The target was the bacterial small ribosomal subunit protein uS17.

Target sequence: MEEQSKSGKKSFVGVVLSDKMDKTVVVSVESRKPHPKFKKFVKHRKKYKAHDEQNQCNAGDTVRIIESRPLSKEKHWVVTEILERAK

Starting antibody Fv, numbered sequentially along its heavy (H:) and light (L:) chains, whose prefixes distinguish its residues from the target's: VH: QVQLVQSGAEVKKPGSSVKVSCKASGGTFRNLEISWVRQAPGQGLEWMGGIDPEFDVDNYAQKFQGRVTITADESTSTAYMELSSLRSEDTAVYYCARASQDEDDPGTPKPGALDIWGQGTTVTVSS VL: QSALTQPASVSASPGQSITISCTGTSSELGDDNYVSWYQQHPGKAPKLLIFDDSVRASGVSHRFSGSKSGNTASLTISGLQAEDEADYYCASQNPLLDTVFGTGTKVTVL

Co-folded model of the target and the binder:
Amino acid sequence: MEEQSKSGKKSFVGVVLSDKMDKTVVVSVESRKPHPKFKKFVKHRKKYKAHDEQNQCNAGDTVRIIESRPLSKEKHWVVTEILERAK
Amino acid sequence: QVQLVQSGAEVKKPGSSVKVSCKASGGTFRNLEISWVRQAPGQGLEWMGGIDPEFDVDNYAQKFQGRVTITADESTSTAYMELSSLRSEDTAVYYCARASQDEDDPGTPKPGALDIWGQGTTVTVSS
Amino acid sequence: QSALTQPASVSASPGQSITISCTGTSSELGDDNYVSWYQQHPGKAPKLLIFDDSVRASGVSHRFSGSKSGNTASLTISGLQAEDEADYYCASQNPLLDTVFGTGTKVTVL
């Protein structure tokens, strides 16, 4: 789910799949887009590596990530809040 | 055109381990997302786990947690499933299957869809 | 994690329609889960029929349709043909990518 922040940077809400790396989580973001062949919307999931400075996210948490300057070769996203903890 | 080719049949003793390979051939691959599914004789399909090596994500069915290890080598487009502490009830056909990809957006998997399956590898566990 | 529940067998005559049910808990078949359906002929690997609850895979006959409502997914085969005689499995994937298959249904064409 894409949202715009006050700065105009892209913002997504997704579910943490993996928190096994130091200060890095993998977040799955679900979106819906038209399928060119079937003339209907099909759900898509895309993975993002996001920075978690304080190692506070756990797998299953729902989080918000925001686009940032590259923190590494593969990290262009930062976790800004935990919206819901895994049960 | 795109095929998953698995290693050959194995006969194992209880308590040992087996490692099955699954090599993708034909076509062009960008990302490799592989699931492993087994089927005991006369029984249904049972998901064991999966891997996305690009993001270092793996997950396992609770039943197999601690006994199964799934790995992948992106450079050879080959996935591996290793099952340890084998018992007679592990006798089954083991399949690998690739996450379905959008024909118009290659490399984007379709959620929960396994569109290409290997031929299966028979593992027999007997004393 | 237990398998999703399917009827063990369903039979009908050629040309008739059948519906195969797939039931589970809300955590298995709720709105956050993706359902797929597979056809398996004897001695063969499974073949994907339906994904994302209701979308037919490429090359799959329009005689196959899928739906999901509440904690029940359904596969309908219309205009039943002899080659439809096979085993059919539902599967669901949750947001953490965990997958569970159904118990399987043998379809017999009378």

All structures and binding outcomes were predictions, with no measured affinities behind them.

The first variant combined H:Asp52Ser, H:Asp104Ser and L:Leu97Phe, and predicted binding was reduced relative to the starting design, which remained the baseline. In that design, H:Asp52 of CDR-H2 formed a salt bridge with Lys47, L:Leu97 of CDR-L3 rested against Leu17, and H:Asp104 of CDR-H3 had no stable partner. The variant could not be placed reliably on the target, so its contacts were unknown. Removing the charge opposite Lys47 was a plausible cause, although the edits could not be separated.

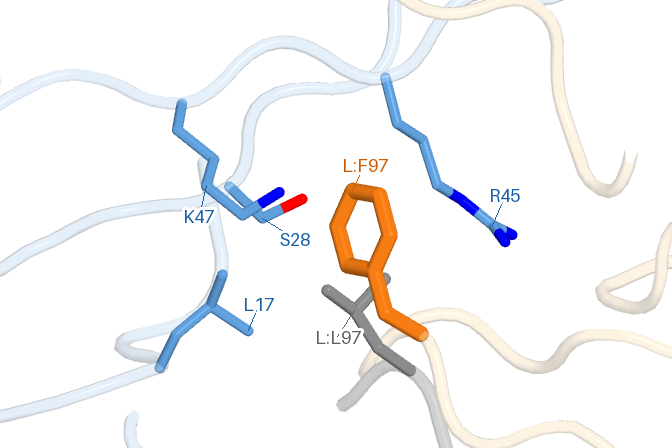
L:Leu97Phe is shown near Leu17, Ser28, Arg45 and Lys47, with the old side chain in gray, the new one in orange and target residues in blue. The close-ups each come from a single predicted structure, whose polar contacts are dashed; the description keeps to bonds found in a majority of the models.

Pairing H:Asp56Gln with L:Gln93Tyr was predicted to be deleterious. H:Asp56 in CDR-H2 had held Lys20 through a salt bridge and a backbone hydrogen bond, and the neutral glutamine kept neither. In CDR-L3, tyrosine lay against Arg45 but lost the hydrogen bond that L:Gln93 had made. New contacts elsewhere, including a salt bridge from H:Arg30 to Glu74, apparently did not compensate for weaker polar pairing with these basic residues.

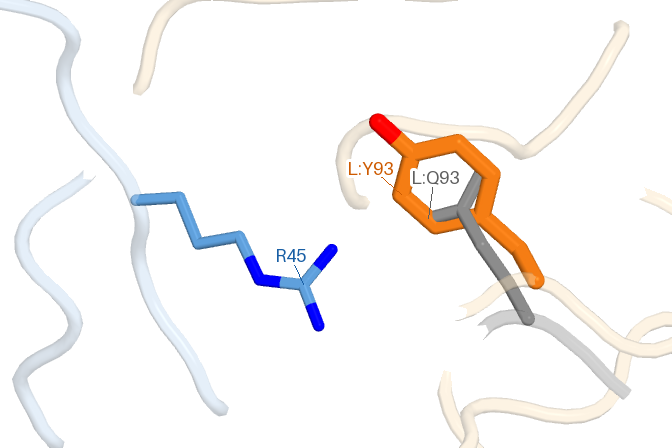
L:Gln93Tyr is shown beside Arg45.

With H:Asp52Gln and L:Gln93Trp, predicted binding was greatly reduced. No dependable model of the complex emerged, leaving only the original contacts as a guide. Glutamine could not reproduce the charge pairing of H:Asp52 with Lys47, and tryptophan lacked the side-chain oxygen with which L:Gln93 could accept a hydrogen bond from Arg45. Both interactions may have been disturbed at once.

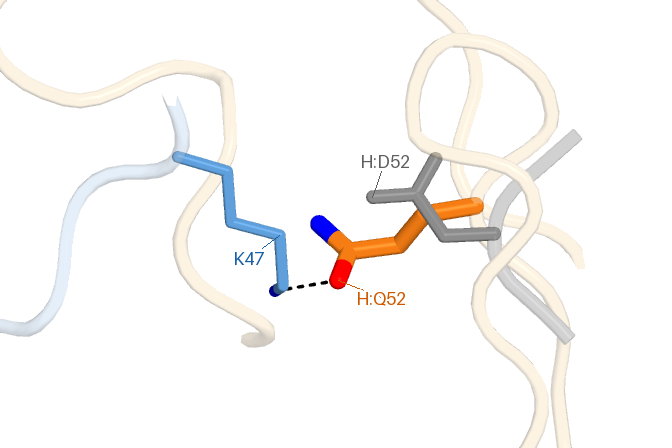
H:Asp52Gln is shown beside Lys47.

The edits H:Pro111Val, L:Ser58Arg and L:Gln93Arg were together predicted to be damaging. H:Pro111 in CDR-H3 had only grazed Lys43 and Arg45, while L:Ser58 in CDR-L2 had made no lasting contact. The binding arrangement was again too uncertain to interpret. Arginine at L:93 would have put a positive charge where glutamine had bonded to Arg45, which suggested repulsion as one explanation.

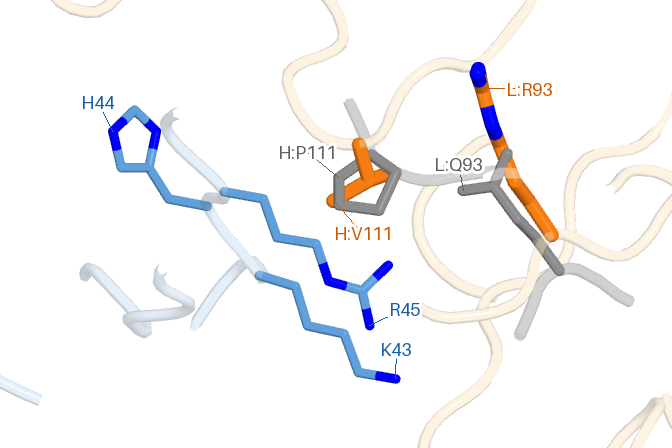
H:Pro111Val and L:Gln93Arg are shown with Lys43, His44 and Arg45.

Predicted binding was essentially unchanged by H:Phe55Tyr, L:Tyr34Glu and L:Ser58Tyr, and the baseline was retained. In CDR-H2, tyrosine preserved the packing of H:Phe55 against Val26 and Lys47, losing Lys49 but adding a hydrogen bond to the Lys47 backbone. In CDR-L1, glutamate gave up the hydrogen bond and packing between L:Tyr34 and Glu30, stayed against Lys43 and formed a salt bridge with Arg45. L:Tyr58 merely brushed Lys37. Gains and losses appeared to balance.

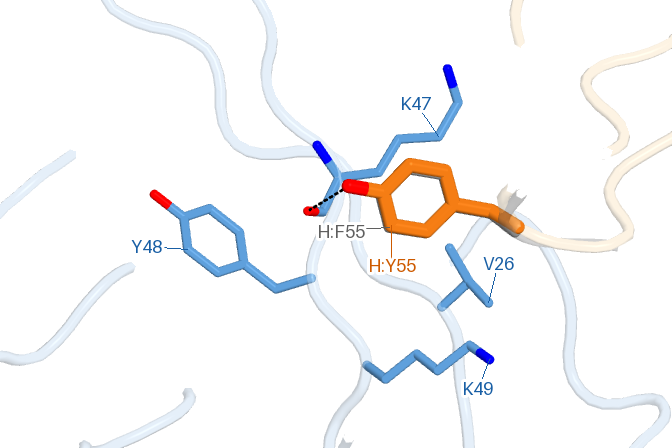
H:Phe55Tyr is shown among Val26, Lys47, Tyr48 and Lys49.

A variant carrying H:Phe55Trp, H:Asp104Phe and L:Pro95Tyr showed reduced predicted binding. Tryptophan kept the contacts of H:Phe55 and added Tyr48, H:Phe104 reached the stretch from Lys33 to Pro36, and tyrosine in CDR-L3 lay on Val15, whereas L:Pro95 had scarcely touched the target. These added contacts did not explain the result, though they showed that more aromatic surface was no guarantee of improvement.

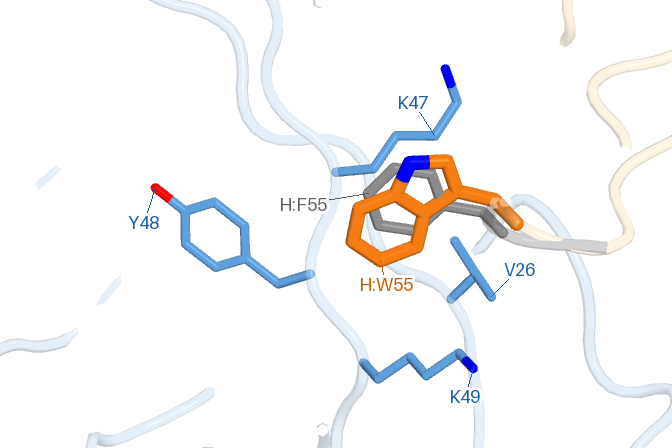
H:Phe55Trp is shown among Val26, Lys47, Tyr48 and Lys49.

The combination of L:Gln93Glu and L:Pro95Arg was predicted to be beneficial, and it became the baseline. Glutamate, similar in shape to glutamine, converted the hydrogen bond with Arg45 into a salt bridge, while L:Arg95 packed against Val15. Elsewhere, H:Phe55 gained Tyr48 and H:Asp102 bonded to His44, although L:Leu96 left Gly60. Charge complementarity at L:93 fitted the earlier setbacks with tyrosine, tryptophan and arginine, but its contribution was not isolated.

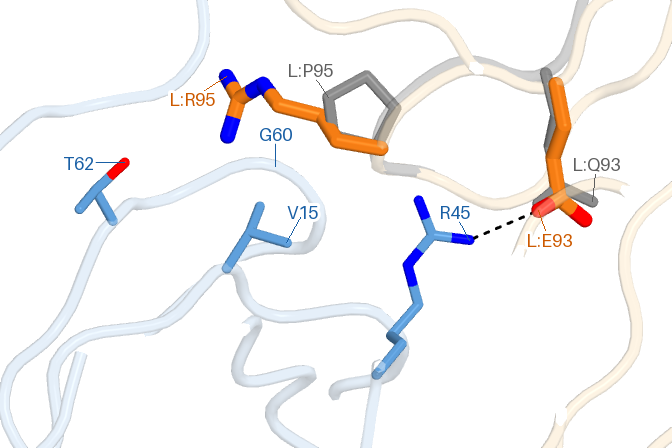
L:Pro95Arg and L:Gln93Glu are shown with Val15, Arg45, Gly60 and Thr62.

When H:Val57Phe, H:Lys110Phe and H:Pro111Leu were introduced, predicted binding was improved, and all were carried forward. H:Phe57 in CDR-H2 lay on Leu17, whereas valine had contacted Val26. In CDR-H3, H:Lys110 had hardly reached His35, but phenylalanine settled among His35, Phe38, Val42 and His44. H:Leu111 retained the proline's packing along Lys43 to Arg45, added Glu30 and formed a backbone-to-backbone hydrogen bond with Lys43, plausibly because leucine has the amide hydrogen that proline lacks. H:Pro109 also paired with the Arg45 backbone. Together, the edits seemed to fit the loop more closely to this target strand while removing a positive charge from a basic neighbourhood.

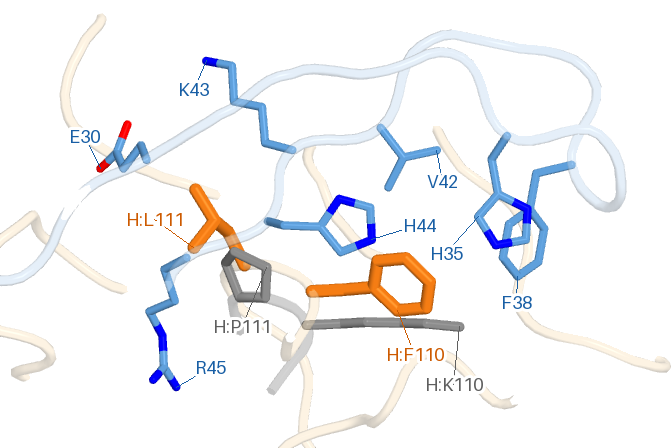
H:Pro111Leu and H:Lys110Phe are shown with Glu30, His35, Phe38 and Val42 to Arg45.

The next variant, with H:Pro109Gln, L:Tyr34Ala and L:Arg95Trp, was predicted to be deleterious. H:Gln109 kept the backbone bond to Arg45 and added packing there, and L:Trp95 extended from Val15 to Gly60. Alanine, however, lost all the contacts of L:Tyr34 with Glu30 and Lys43, and H:Asp102 no longer bonded to His35 or His44. Since glutamate at L:34 had appeared in a tolerated variant, the position may have needed a side chain long enough to reach the target, rather than tyrosine specifically.

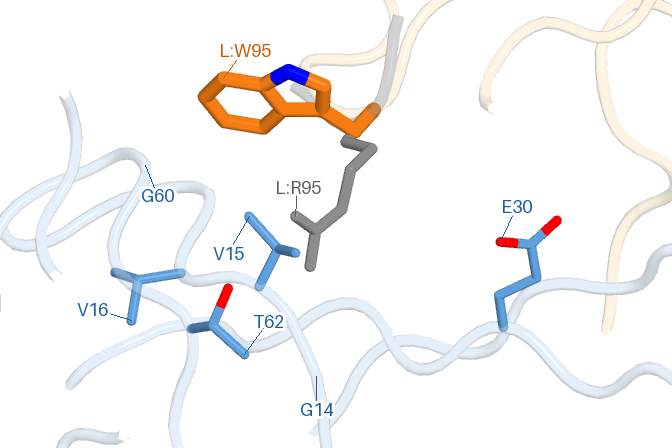
L:Arg95Trp is shown near Val15, Gly60, Thr62 and surrounding residues.

Predicted binding was reduced by H:Thr108Ser, L:Phe51Leu and L:Asp52Phe. Serine only skimmed His44, against which H:Thr108 of CDR-H3 had packed, and leucine failed to maintain the contact between the framework residue L:Phe51 and Phe38. In CDR-L2, phenylalanine reached His35 and Val42 but sacrificed the hydrogen bond from L:Asp52 to the Lys43 backbone. H:Phe110 also left Phe38, suggesting that the aromatic cluster around this residue had loosened.

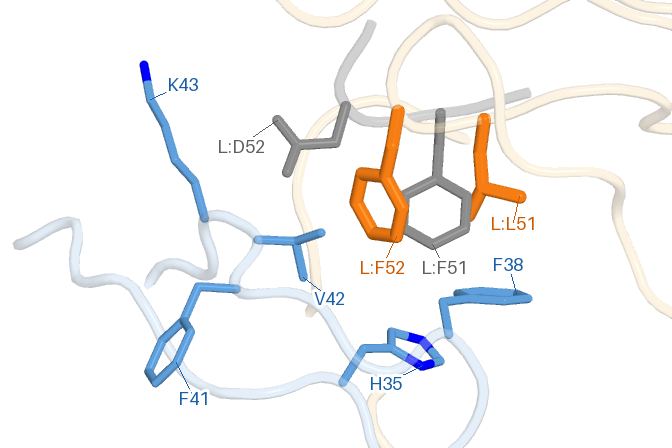
L:Asp52Phe and L:Phe51Leu are shown with His35, Phe38, Phe41, Val42 and Lys43.

Introducing H:Leu111Glu, L:Val55Phe and L:Leu96Asn was predicted to be severely damaging. Glutamate retained only the packing on Arg45, losing the leucine's contacts with Glu30, Lys43 and His44, including the backbone bond. L:Phe55 in CDR-L2 spread from Phe38 to Lys40 and Val42, while L:Asn96 in CDR-L3 barely reached Gly60, which leucine had contacted in the baseline. The H:Pro109 backbone bond and the H:Asp102 hydrogen bonds also disappeared. A carboxylate in a closely packed position near Glu30 may have unsettled CDR-H3, despite the target's overall positive charge.

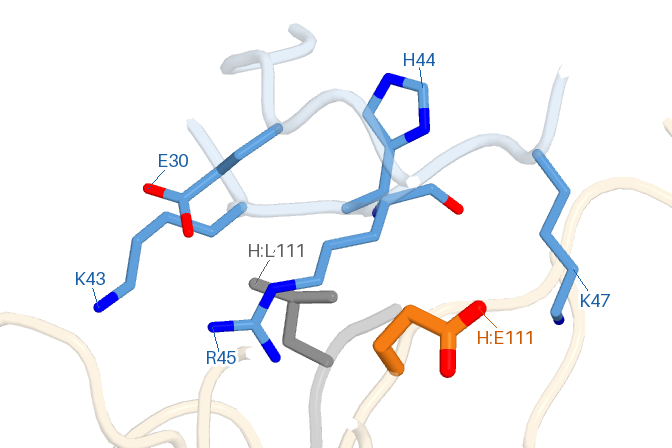
H:Leu111Glu is shown with Glu30, Lys43, His44, Arg45 and Lys47.

The set H:Phe29Ser, H:Ala99Glu and H:Gly107Asp was predicted to be advantageous and was adopted as the baseline. H:Ser29 in CDR-H1 and H:Glu99 in CDR-H3 had no persistent target partner. In contrast, H:Asp107 packed against Lys46 and formed a salt bridge with it, where glycine had contributed no contact. CDR-H3 also rearranged: H:Asp104 paired with Lys37, H:Phe110 left His35 and took over the Arg45 backbone bond from H:Pro109, and H:Leu111 packed only on His44. The new charge pairs offered the most direct explanation, although indirect effects of the other edits could not be excluded.

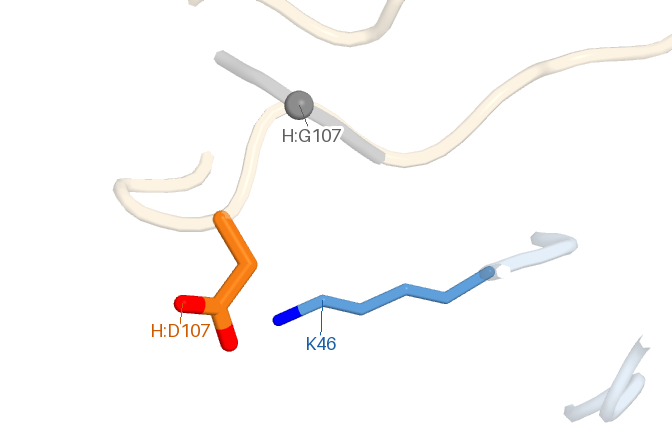
H:Gly107Asp is shown beside Lys46, with the previous binder superimposed on the new pose.

For H:Asp52Gly, H:Leu111Ile and L:Asp31Glu, predicted binding was sharply reduced. Glycine abolished both the packing and the salt bridge with Lys47, and the bridge between H:Asp107 and Lys46 was lost as well. Isoleucine contacted Glu30 and Lys43 to Arg45, more broadly than leucine, while L:Glu31 in CDR-L1 lost a marginal contact with Lys43. Every replacement of H:Asp52 had accompanied a poorer prediction, which implicated its charge, although none had been tested alone.

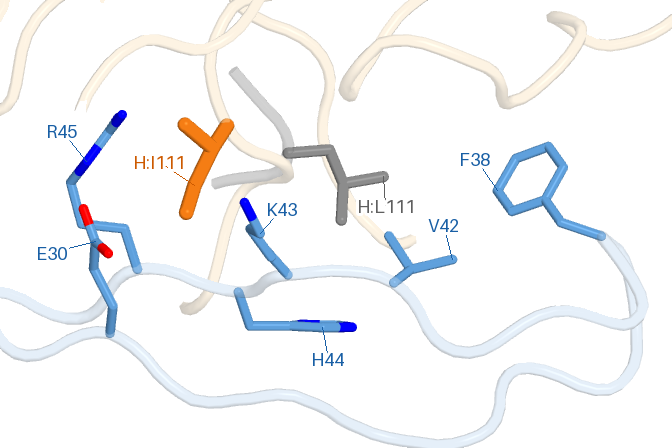
H:Leu111Ile is shown with Glu30, Phe38 and Val42 to Arg45.

Together, H:Phe55Glu and L:Glu93Trp were predicted to be deleterious. H:Phe55 had covered Val26, Lys47, Tyr48 and Lys49, whereas glutamate only lay against Lys47 and made no salt bridge. Tryptophan lost the bridge to Arg45 without finding another partner. H:Asp56 also came close to the like-charged Glu74, and the H:Asp107 salt bridge broke. The variant thus seemed to put charge where a ring was suited, and a ring where charge was suited.

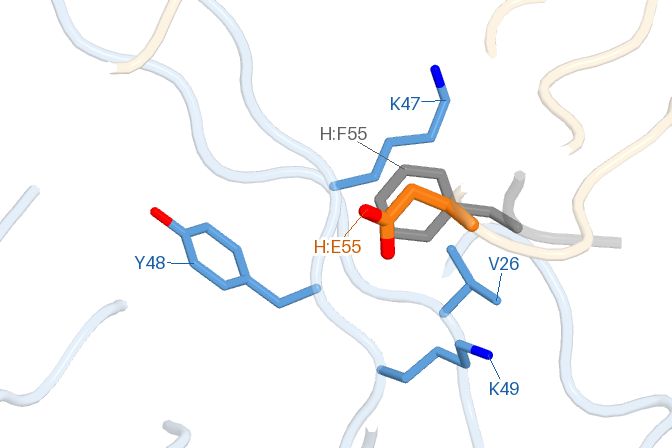
H:Phe55Glu is shown among Val26, Lys47, Tyr48 and Lys49.

A variant combining H:Pro109Tyr, H:Phe110Tyr and L:Asp32Ser had reduced predicted binding. H:Tyr109 gave up the proline's packing on His44 and took the Arg45 backbone bond from H:110, where tyrosine instead bonded to His35 and packed against His35, Val42 and His44. Neither residue at L:32 in CDR-L1 engaged the target steadily. H:Asp102 exchanged its histidine hydrogen bonds for a salt bridge with Lys33, and H:Asp104 lost Lys37, pointing to a less favorable arrangement of CDR-H3.

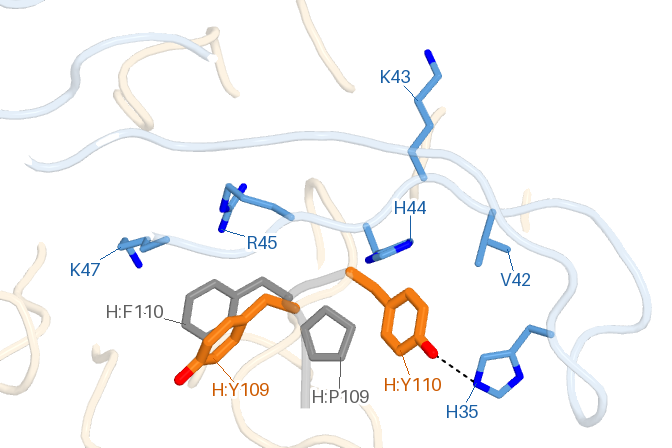
H:Phe110Tyr and H:Pro109Tyr are shown with His35, Val42 to Arg45 and Lys47.

H:Pro109Tyr and H:Phe110Tyr, without the light-chain edit, were predicted to be damaging. The Arg45 backbone bond again moved to H:Tyr109, H:Tyr110 lay on His35, Val42 and His44, and H:Asp102 lost its hold on both histidines. New salt bridges to Lys33 and Lys46 evidently did not compensate. The tyrosine pair was therefore sufficient for the predicted loss, perhaps because its bulk or the removal of proline reshaped the loop.

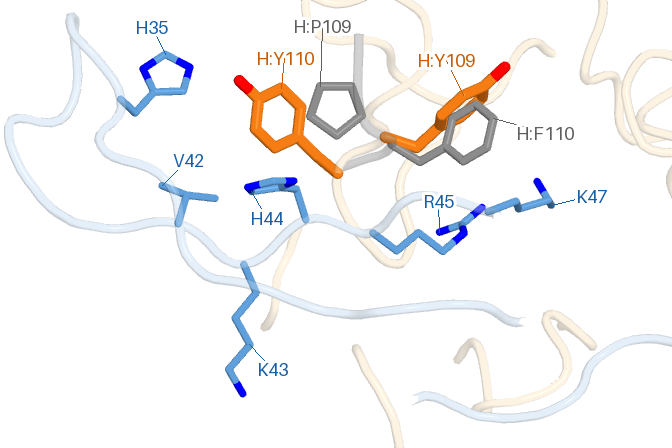
The paired edits H:Phe110Tyr and H:Pro109Tyr are shown near His35, Val42, His44 and Arg45.

The best design overall carried H:Phe29Ser, H:Val57Phe, H:Ala99Glu, H:Gly107Asp, H:Lys110Phe, H:Pro111Leu, L:Gln93Glu and L:Pro95Arg. Its predicted binding was greatly improved over the starting design, although its interface was modelled with only moderate confidence.

Final sequence: VH: QVQLVQSGAEVKKPGSSVKVSCKASGGTSRNLEISWVRQAPGQGLEWMGGIDPEFDFDNYAQKFQGRVTITADESTSTAYMELSSLRSEDTAVYYCARESQDEDDPDTPFLGALDIWGQGTTVTVSS VL: QSALTQPASVSASPGQSITISCTGTSSELGDDNYVSWYQQHPGKAPKLLIFDDSVRASGVSHRFSGSKSGNTASLTISGLQAEDEADYYCASENRLLDTVFGTGTKVTVL

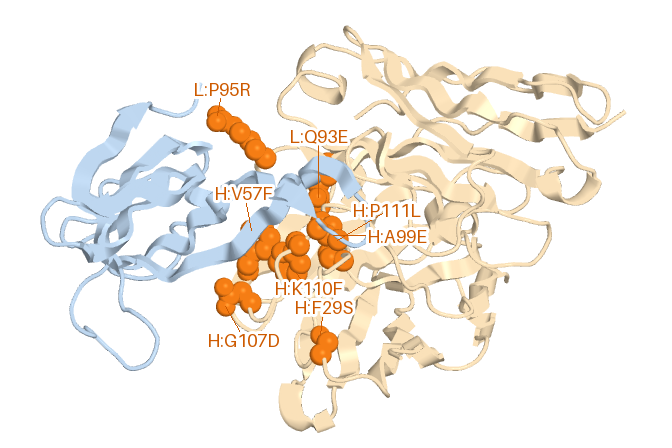
The final complex is shown with the target in pale blue, the binder in pale orange and side chains that differ from the start as orange spheres.

Overall, the predictions favored acidic side chains placed directly opposite the target's basic residues: H:Glu33 and H:Asp52 at Lys47, L:Glu93 at Arg45, H:Asp107 at Lys46, H:Asp58 at Lys20, and H:Asp104 and H:Asp105 at Lys37 and Lys33. Between these pairs they favored nonpolar packing, with phenylalanine or possibly tyrosine at H:55 over Val26 and Lys47, H:Phe57 and L:Leu97 on Leu17, and L:Phe51 on Phe38. They also favored a CDR-H3 in which H:Pro109 and H:Leu111 rested on His44, H:Phe110 paired with the Arg45 backbone, and H:Asp102 bonded to His35 and His44.

Because the edits were always made in groups, these preferences remained inferences. The predictions argued against removing the charge at H:52, placing aromatic or positive side chains at L:93, truncating L:Tyr34, putting glutamate at the packing positions H:55 and H:111, and introducing tyrosines together at H:109 and H:110.